Recognition of an acylphosphatase by an antibody Fv

A loop phenylalanine was the landmark of this site on an acylphosphatase from Apilactobacillus. The site also took in a glycine-containing loop and the helix following it, and the binder was an antibody Fv.

Target sequence: MSNKSINVIVKGIVQGVGYRVTVKRIANELNIVGTVQNLKNGNVKIVAAGNSNKIEKFITLIKNNPTPFSKVDDISIESNYQNNNKYSDFKIII

Starting design: VH: EVQLVQSGAEVKKPGASVKVSCKASGYTFTSHPIHWVRQAPGQGLEWIGGIAIILDITVYRRKFQGRVTMTADTSTSTVYMELSSLRSEDTAVYYCARMAGGDFIDVWGQGTLVTVSS VL: DVQVTQSPSSLSASVGDRVTITCRSSQSHYHSDGGNVLSWYLHKPGKAPQLLIYEASTRASGVPDRFSGSGSGTDFTLTISSLQPEDFATYYCMQFDYVRITFGQGTKVEIK

Here is the predicted structure of the unmutated complex.
Amino acid sequence: MSNKSINVIVKGIVQGVGYRVTVKRIANELNIVGTVQNLKNGNVKIVAAGNSNKIEKFITLIKNNPTPFSKVDDISIESNYQNNNKYSDFKIII
Amino acid sequence: EVQLVQSGAEVKKPGASVKVSCKASGYTFTSHPIHWVRQAPGQGLEWIGGIAIILDITVYRRKFQGRVTMTADTSTSTVYMELSSLRSEDTAVYYCARMAGGDFIDVWGQGTLVTVSS
Amino acid sequence: DVQVTQSPSSLSASVGDRVTITCRSSQSHYHSDGGNVLSWYLHKPGKAPQLLIYEASTRASGVPDRFSGSGSGTDFTLTISSLQPEDFATYYCMQFDYVRITFGQGTKVEIK
Repeated sequence: MSNKSINVIVKGIVQGVGYRVTVKRIANELNIVGTVQNLKNGNVKIVAAGNSNKIEKFITLIKNNPTPFSKVDDISIESNYQNNNKYSDFKIII
Repeated sequence: EVQLVQSGAEVKKPGASVKVSCKASGYTFTSHPIHWVRQAPGQGLEWIGGIAIILDITVYRRKFQGRVTMTADTSTSTVYMELSSLRSEDTAVYYCARMAGGDFIDVWGQGTLVTVSS
Repeated sequence: DVQVTQSPSSLSASVGDRVTITCRSSQSHYHSDGGNVLSWYLHKPGKAPQLLIYEASTRASGVPDRFSGSGSGTDFTLTISSLQPEDFATYYCMQFDYVRITFGQGTKVEIK
């Protein structure tokens, strides 16, 4: 069993469309901890840590237009091992 | 200045339809979803549905499914809400509302009174 | 579907009073106390609703300092620290989930 931690930048129609709340719901269902926040440039930043298999499923779900009003145009994913023990839950942050 | 300006009051008989317009100005029309909310006399605010204009996708509250249609005309920056098979309980002030990036309504139209009476 | 319950449904208060209105989700589907997407609106007869607080605790531009929001998870509070005559209105919380909007039932604040 391995843990994985990622930083994600999501581009597209991802603000004002229920994306952050839906990301949080998906993370909770997959026992993933971290954060999601809107960026001023219109993108969404996600920090996610959890079981490697669950993280891979999380990535698939968040990039495949998880709400009817959202459209993910591009996703940038970077491993970040320094965040593995930083979080105990998943939060929307401002 | 961001504004949503709605069409004027309507008086309708039961069984008719009403089409309310909402003209947007002061921003890129397709960049924000538009939602419709109503308030019947003595009642609270009630969400009807919303439209993601750039995607041409609508979501309606189940109660209104089959009676409501929301459309957008990008050439005039106008959203429309049409409610059919009107009943007396559809008497309400209808608001269009712009969704901000933080998932809250930041701009409201002035409201359109629709009265359904025999 | 998420249900949102406001309390109280109405109240009477004097100018200068501290008023507290609560908003609670009827379902707890969150595992954390992270910021929820919840907003507060003021509605006066004959006017469009007016945004007061967004993202649970951020005051909208032009809203007086006496209005504040707090809370997380399923429980949220709007506080008016010193009620003014212009604050008589009905107040609504709004939760946005998925692409759906849910309003609380409203709280009518009446000035004695």

All structures and outcomes here came from computed predictions of the interface, and no affinity was measured. The prefixes H: and L: mark the binder's heavy and light chains, target residues have no prefix, and numbering runs sequentially along each chain.

In the starting model, H:Pro33 and nonpolar side chains of CDR-H2 gathered around Phe69. In CDR-H3, H:Asp103 hydrogen-bonded to the backbone of Gly16, Val17 and Gly18 and formed a salt bridge with Arg20. The light chain reached the helix and Pro68. Each mutant was made from, and compared with, the best design so far, called the working design.

Mutant 1. Changing H:glycine 50 to arginine and L:valine 37 to lysine had a strongly negative predicted effect. The glycine had grazed Phe69, and the valine had rested against Val21. The mutant could not be placed reliably on the target. Long, charged side chains probably suited one or both nonpolar spots poorly.

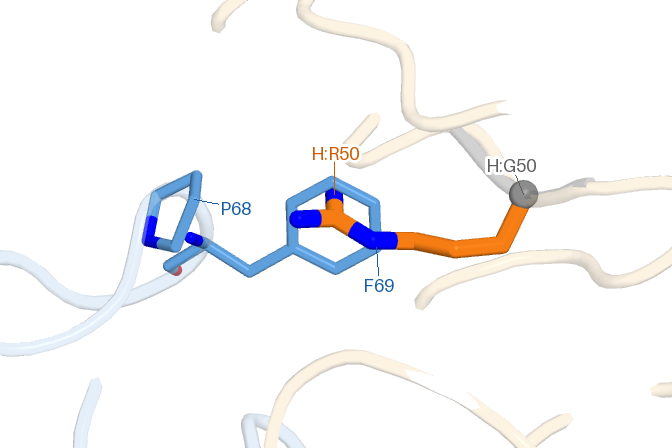
H:glycine 50 to arginine is overlaid on the earlier pose near Pro68 and Phe69, with the old side chain gray, the new one orange and target residues blue. In every panel, a dashed line is a polar contact in that particular model; only those that persist from model to model count as bonds in the text.

Mutant 2. With H:isoleucine 51 to proline and L:glycine 35 to aspartate, computed binding went down sharply. The original residues had only brushed Phe69 and Ile92, respectively, and no trustworthy complex emerged. Adding proline or removing glycine restricts a backbone, so the cause may have been a change in loop shape.

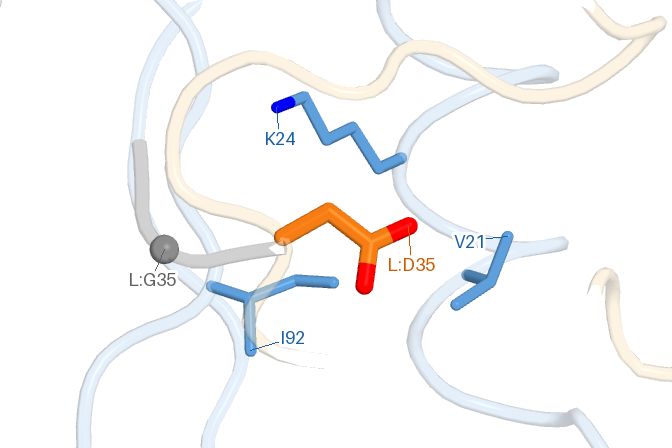
L:glycine 35 to aspartate is overlaid on the earlier pose near Val21, Lys24 and Ile92.

Mutant 3. The pair H:proline 33 to valine and L:histidine 29 to aspartate came out far ahead in the prediction, and both entered the working design. Valine lay against Phe69 as proline had, and neither residue at L:29 held a steady contact. Elsewhere, L:Tyr98 gained a backbone hydrogen bond with Gly18 and L:Phe96 met Gly16. H:Gly102 lost its bond to Arg20, and H:Asp103 lost its Val17 bond and Gly16 packing. These shifts suggested a resettled interface but did not explain so large a gain.

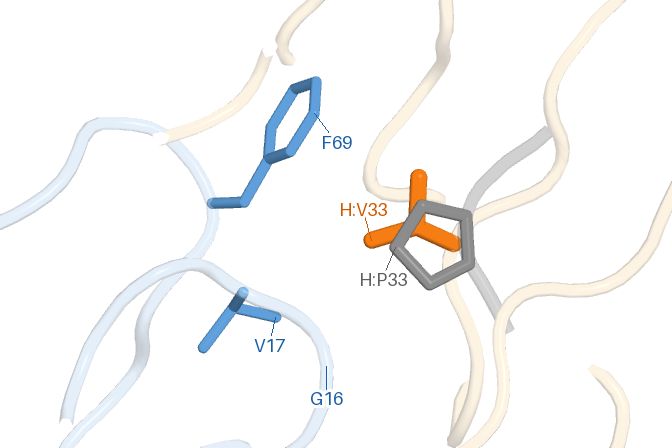
H:proline 33 to valine is shown with Gly16, Val17 and Phe69.

Mutant 4. A design carrying H:glycine 102 to serine and L:histidine 31 to tyrosine scored far below the working design. The glycine had skimmed Arg20 and Asn38, while the histidine had no lasting partner. The new pose was uncertain, and the sparse old contacts left the loss unexplained.

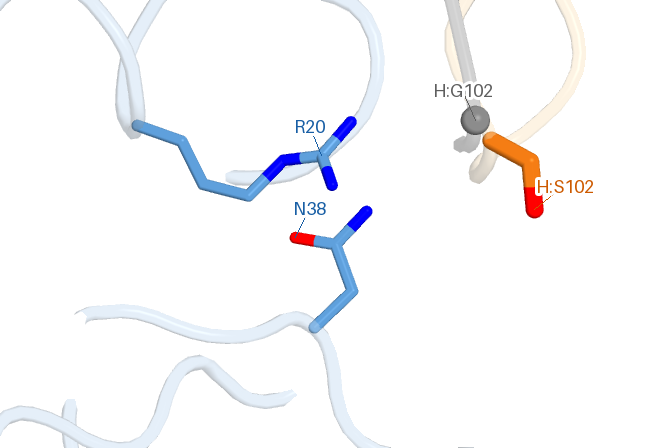
H:glycine 102 to serine is overlaid on the earlier pose beside Arg20 and Asn38.

Mutant 5. After H:methionine 99 to tyrosine and L:histidine 31 to phenylalanine, the Fv was predicted to bind much worse. Flexible methionine had lain against Gly16, where a rigid ring may not have fitted, though no dependable pose was available to check. An aromatic replacement at L:31, also present in mutant 4, was another possible cause.

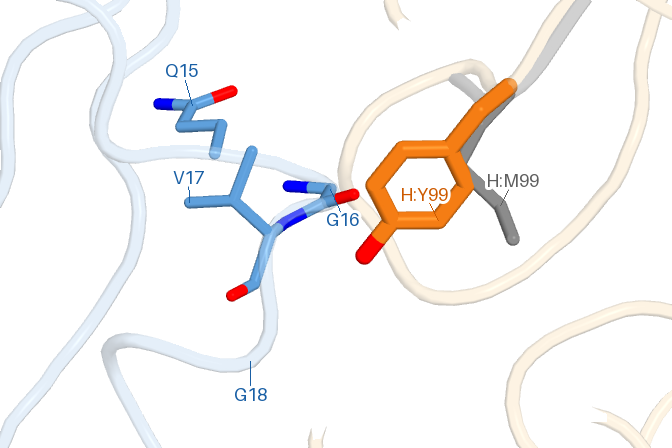
H:methionine 99 to tyrosine is overlaid on the earlier pose beside Gln15 through Gly18.

Mutant 6. The predicted effect of H:leucine 55 to asparagine and H:glycine 101 to glutamate was negative. Asparagine traded leucine's packing against Phe69 and Lys71 for a hydrogen bond to the Pro68 backbone. Glutamate lost the bonds that glycine's backbone had made with Gly16 and Asn38, keeping only glancing contacts. Either loss could have mattered.

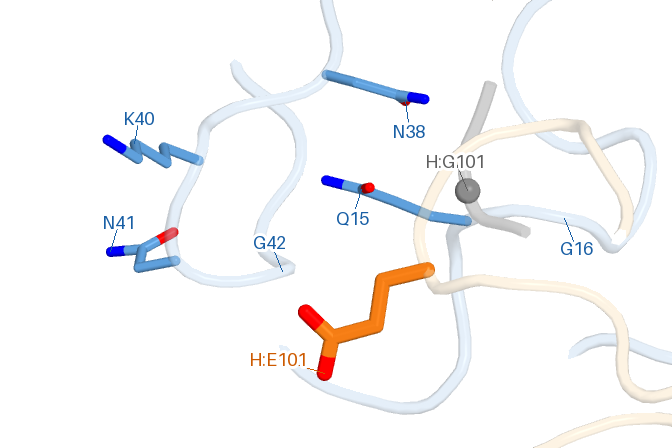
H:glycine 101 to glutamate is shown with Gln15, Gly16, Asn38 and Lys40.

Mutant 7. Combining H:valine 33 to phenylalanine with H:glycine 102 to glutamate sent computed binding steeply down. Valine had sat against Phe69, and glycine lightly against Arg20 and Asn38. Both replacements added bulk, so crowding was plausible, but the mutant's position on the target remained unresolved.

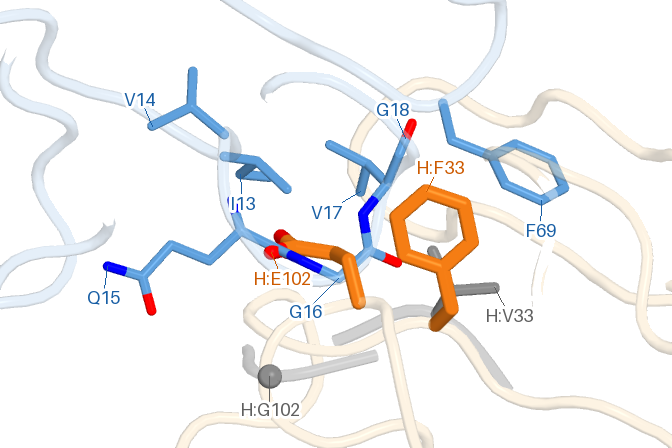
H:glycine 102 to glutamate and H:valine 33 to phenylalanine are overlaid on the earlier pose near Ile13 through Gly18 and Phe69.

Mutant 8. The mutations H:valine 33 to proline and H:glycine 101 to serine came out far behind in the prediction. Serine kept the backbone bonds to Gly16 and Asn38 and added packing against Gln15, while proline still met Phe69. Several shifts from mutant 3 were reversed: L:Tyr98 lost its Gly18 bond, and H:Asp103 regained its Val17 bond and Gly16 packing. This cast suspicion on the restored proline, although serine's share could not be separated.

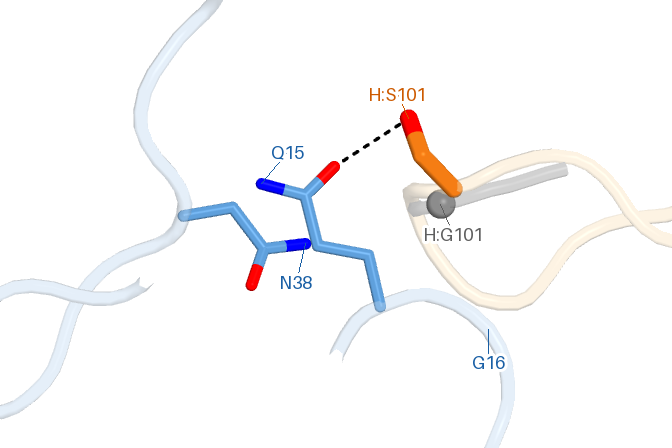
H:glycine 101 to serine is shown with Gln15, Gly16 and Asn38.

Mutant 9. With H:valine 33 to isoleucine and L:phenylalanine 96 to threonine, the design was predicted to bind far worse. No credible pose was found. Threonine removed a ring that had covered Gly16 and Val17, and isoleucine added a carbon beside Phe69, so a gap, crowding or both may have been responsible.

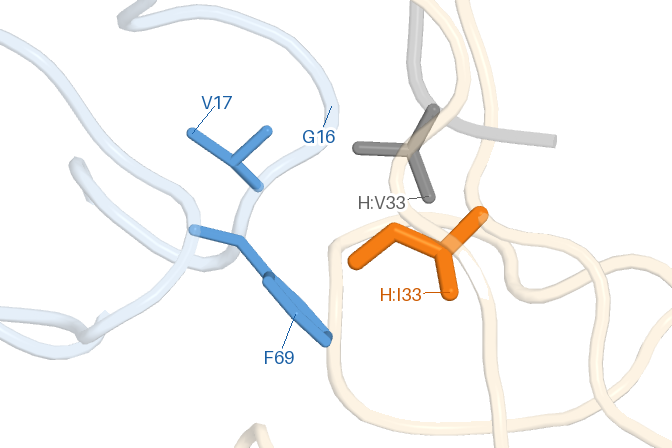
H:valine 33 to isoleucine is shown with Gly16, Val17 and Phe69.

Mutant 10. Computed binding went down with H:glycine 102 to serine and L:histidine 31 to aspartate. The contacts offered no reason: serine skimmed Arg20 and Asn38 as glycine had, and L:31 still lacked a steady partner. Only L:31 distinguished this from mutant 4, so aspartate appeared less costly there than tyrosine.

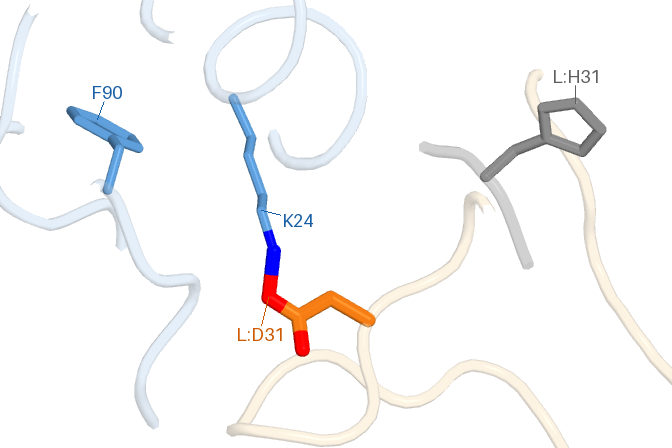
L:histidine 31 to aspartate is shown near Lys24 and Phe90, with the old binder overlaid on the new pose.

Mutant 11. Changing H:glycine 101 to lysine and L:serine 32 to tyrosine had a positive predicted effect, and both mutations were carried forward. Lysine preserved the backbone bonds to Gly16 and Asn38 and leaned on Gln15, while tyrosine found no regular partner. H:Leu55 gained contact with Ile13, H:Val59 with Pro68, and H:Gly102 bonded to Arg20 again. In exchange, H:Asp103 lost its Gly16 bond, L:Phe96 its Gly16 packing and L:Tyr98 its Gly18 bond. Serine had also reached Gln15 in mutant 8, so that contact alone did not ensure a gain.

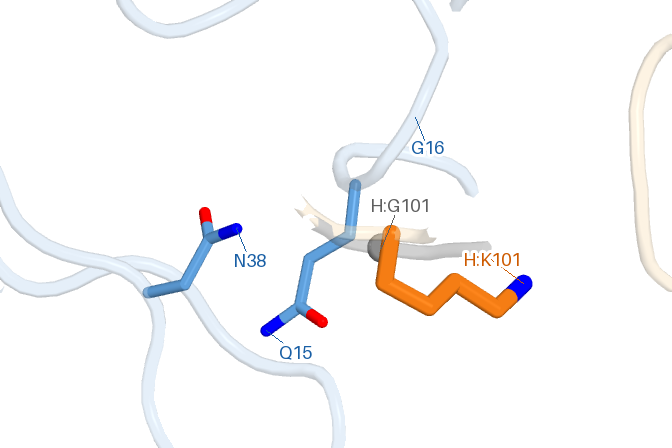
H:glycine 101 to lysine is shown with Gln15, Gly16 and Asn38.

Mutant 12. The design with H:alanine 100 to serine and L:tyrosine 98 to glycine scored above the working design and replaced it. Serine, like alanine, only grazed Gly16. Glycine gave up tyrosine's packing against Thr67 and Pro68, while L:Asn36 gained a hydrogen bond to Lys24 and contact with Ile92. Packing was also lost between H:Met99 and Gly16, L:Val37 and Ile92, and L:Glu55 and Ile94. Removing the ring may have let the light chain settle differently, but neither mutation was tested alone.

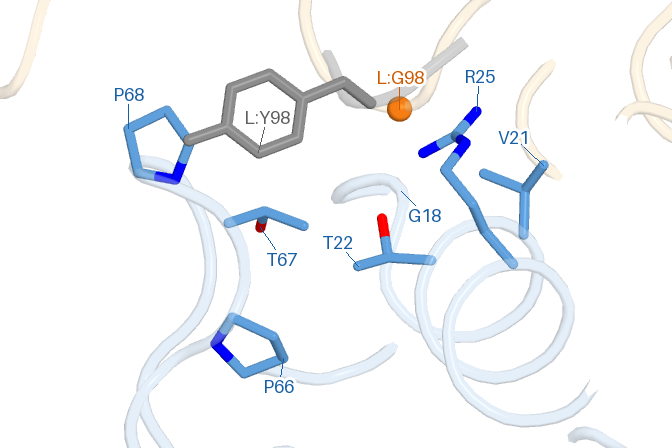
L:tyrosine 98 to glycine is shown with Gly18, Val21, Thr22, Thr67 and Pro68.

Mutant 13. Together, L:glycine 98 to asparagine and L:valine 99 to alanine left computed binding about level and were not kept. Asparagine met Pro68, and alanine touched Phe69 as well as valine's partner, Pro68. H:Met99 and L:Val37 recovered their lost packing, but L:Asn36 left Lys24 and Ile92 for Ile94. The gains and losses apparently balanced.

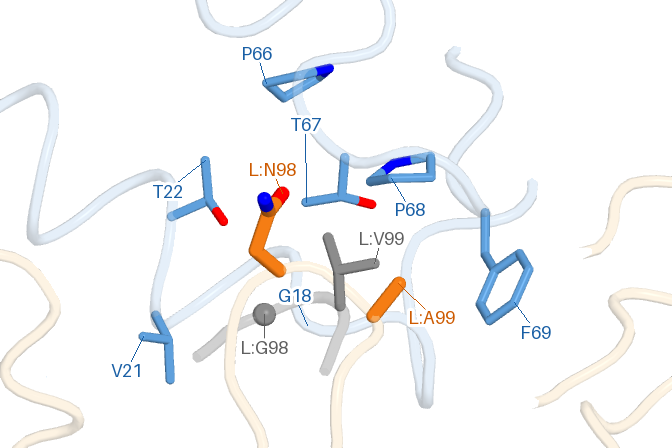
L:glycine 98 to asparagine and L:valine 99 to alanine are shown with Val21, Thr67, Pro68 and Phe69.

Mutant 14. An Fv with L:aspartate 33 to tyrosine and L:valine 99 to isoleucine was predicted to bind worse. Isoleucine kept valine's contact with Pro68. Tyrosine lay against Glu29 and bonded through its backbone to Asn28, but aspartate's salt bridge with Lys24 was gone, as was the packing of L:Asn36 against Ile92. The new contacts may not have repaid the lost charge pair.

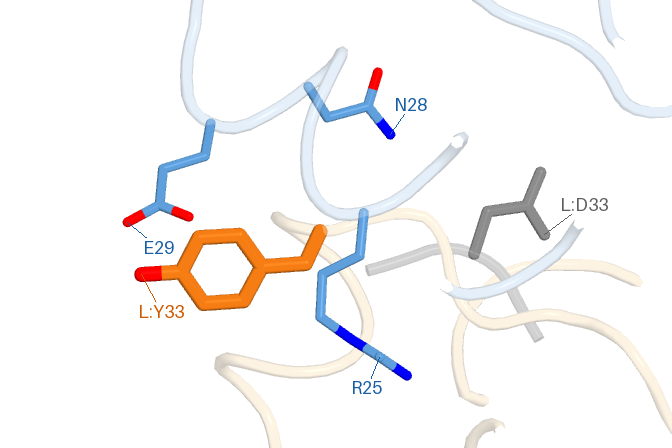
L:aspartate 33 to tyrosine is shown near Arg25, Asn28 and Glu29, with the old binder overlaid on the new pose.

Mutant 15. The predicted effect of H:leucine 55 to lysine and L:valine 37 to tryptophan was roughly neutral, and the working design stood. Lysine kept contact with Lys71 but exchanged packing against Ile13 and Phe69 for hydrogen bonds to the Pro68 and Ser70 backbone. Tryptophan reached beyond Val21 to Arg20 and Ile92. H:Met99 regained Gly16, and L:Asn36 lost its Lys24 bond. Both mutations may have been tolerated, or one may have offset the other.

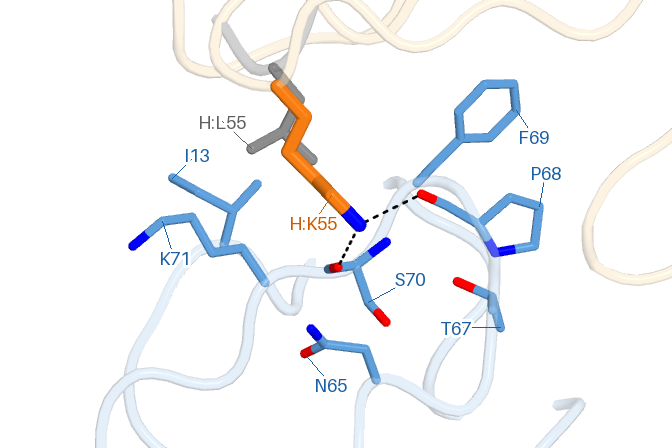
H:leucine 55 to lysine is shown with Ile13, Pro68, Phe69, Ser70 and Lys71.

Mutant 16. With H:glycine 102 to leucine and L:histidine 31 to aspartate, the mutant scored about even and was set aside. Leucine retained the backbone bond to Arg20, so glycine did not seem essential in this background. Aspartate dropped the contacts that histidine had by then formed with Asn28 and Glu29, perhaps compensated by new packing of L:Tyr30 against Arg25.

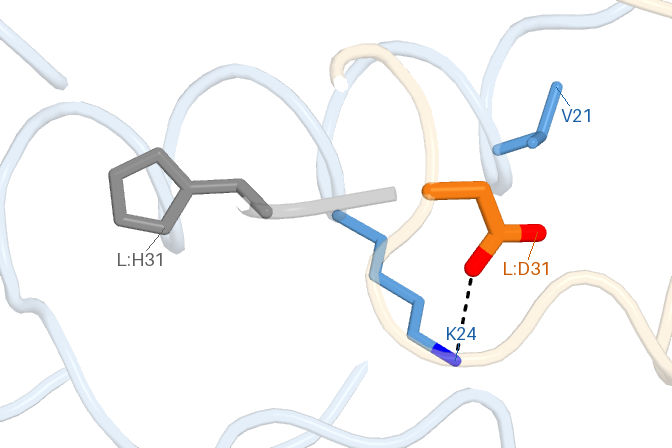
L:histidine 31 to aspartate is shown near Val21 and Lys24, with the old binder overlaid on the new pose.

Mutant 17. Mutating H:glycine 50 to serine and H:aspartate 103 to proline put the design far behind in the prediction. No reliable complex was obtained. Proline could replace neither aspartate's hydrogen bonds to the Val17 and Gly18 backbone nor its salt bridge with Arg20. That was a likely cause, although serine near Phe69 may have contributed.

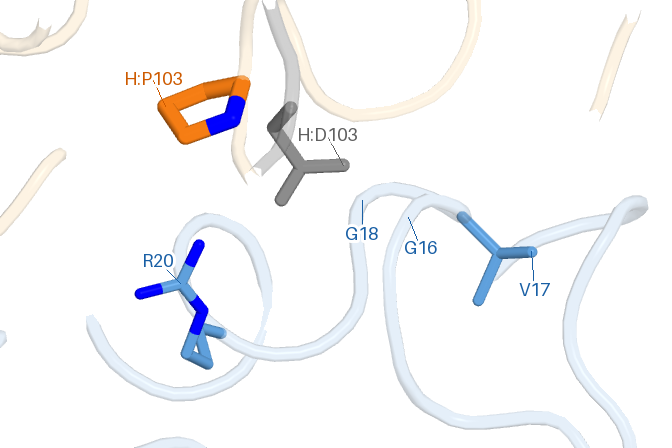
H:aspartate 103 to proline is overlaid on the earlier pose beside Gly16, Val17, Gly18 and Arg20.

The best design overall was mutant 12, which also carried the mutations of mutants 3 and 11. It was predicted to bind far better than the start, with a confidently modelled interface.

Final design: VH: EVQLVQSGAEVKKPGASVKVSCKASGYTFTSHVIHWVRQAPGQGLEWIGGIAIILDITVYRRKFQGRVTMTADTSTSTVYMELSSLRSEDTAVYYCARMSKGDFIDVWGQGTLVTVSS VL: DVQVTQSPSSLSASVGDRVTITCRSSQSDYHYDGGNVLSWYLHKPGKAPQLLIYEASTRASGVPDRFSGSGSGTDFTLTISSLQPEDFATYYCMQFDGVRITFGQGTKVEIK

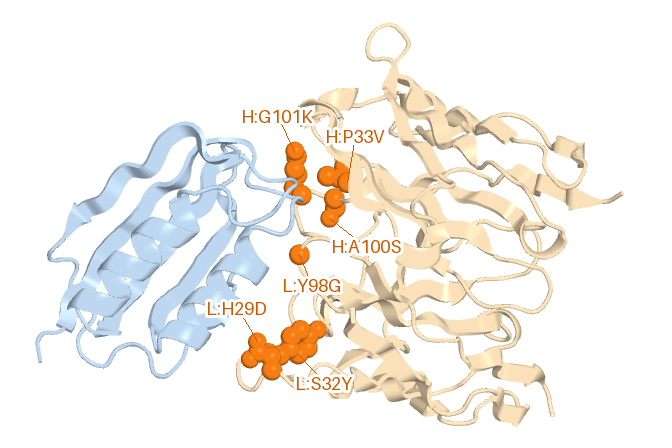
The whole final complex is shown with the target pale blue, the binder pale orange and side chains that differ from the start as orange spheres.

The predictions favored a nonpolar cradle for Phe69, built from H:Val33, H:Ala52, H:Leu55, H:Ile57 and H:Val59, with H:Ile54 against Ile13 and L:Val99 against Pro68. They also favored aspartate at H:103, whose carboxylate could engage both the Val17–Gly18 backbone and Arg20, and the ring of L:Phe96 against the same loop. H:101 and H:102 bonded to Gly16, Asn38 and Arg20 through their backbones, and accepted lysine and leucine, respectively, in designs that kept those bonds. Along the helix, the preferred design offered L:Asp33 and L:Asn36 to Lys24 and a nonpolar L:37 to Val21, and needed no ring at L:98.

The predictions disfavored designs that replaced H:Gly50, H:Val33, H:Asp103, L:Asp33 or L:Phe96, put glutamate at H:101 or H:102, or brought a large aromatic residue to H:99 or L:31. The same held for proline at H:51 with aspartate at L:35. Since the mutations came in pairs, each single-position preference remained an inference.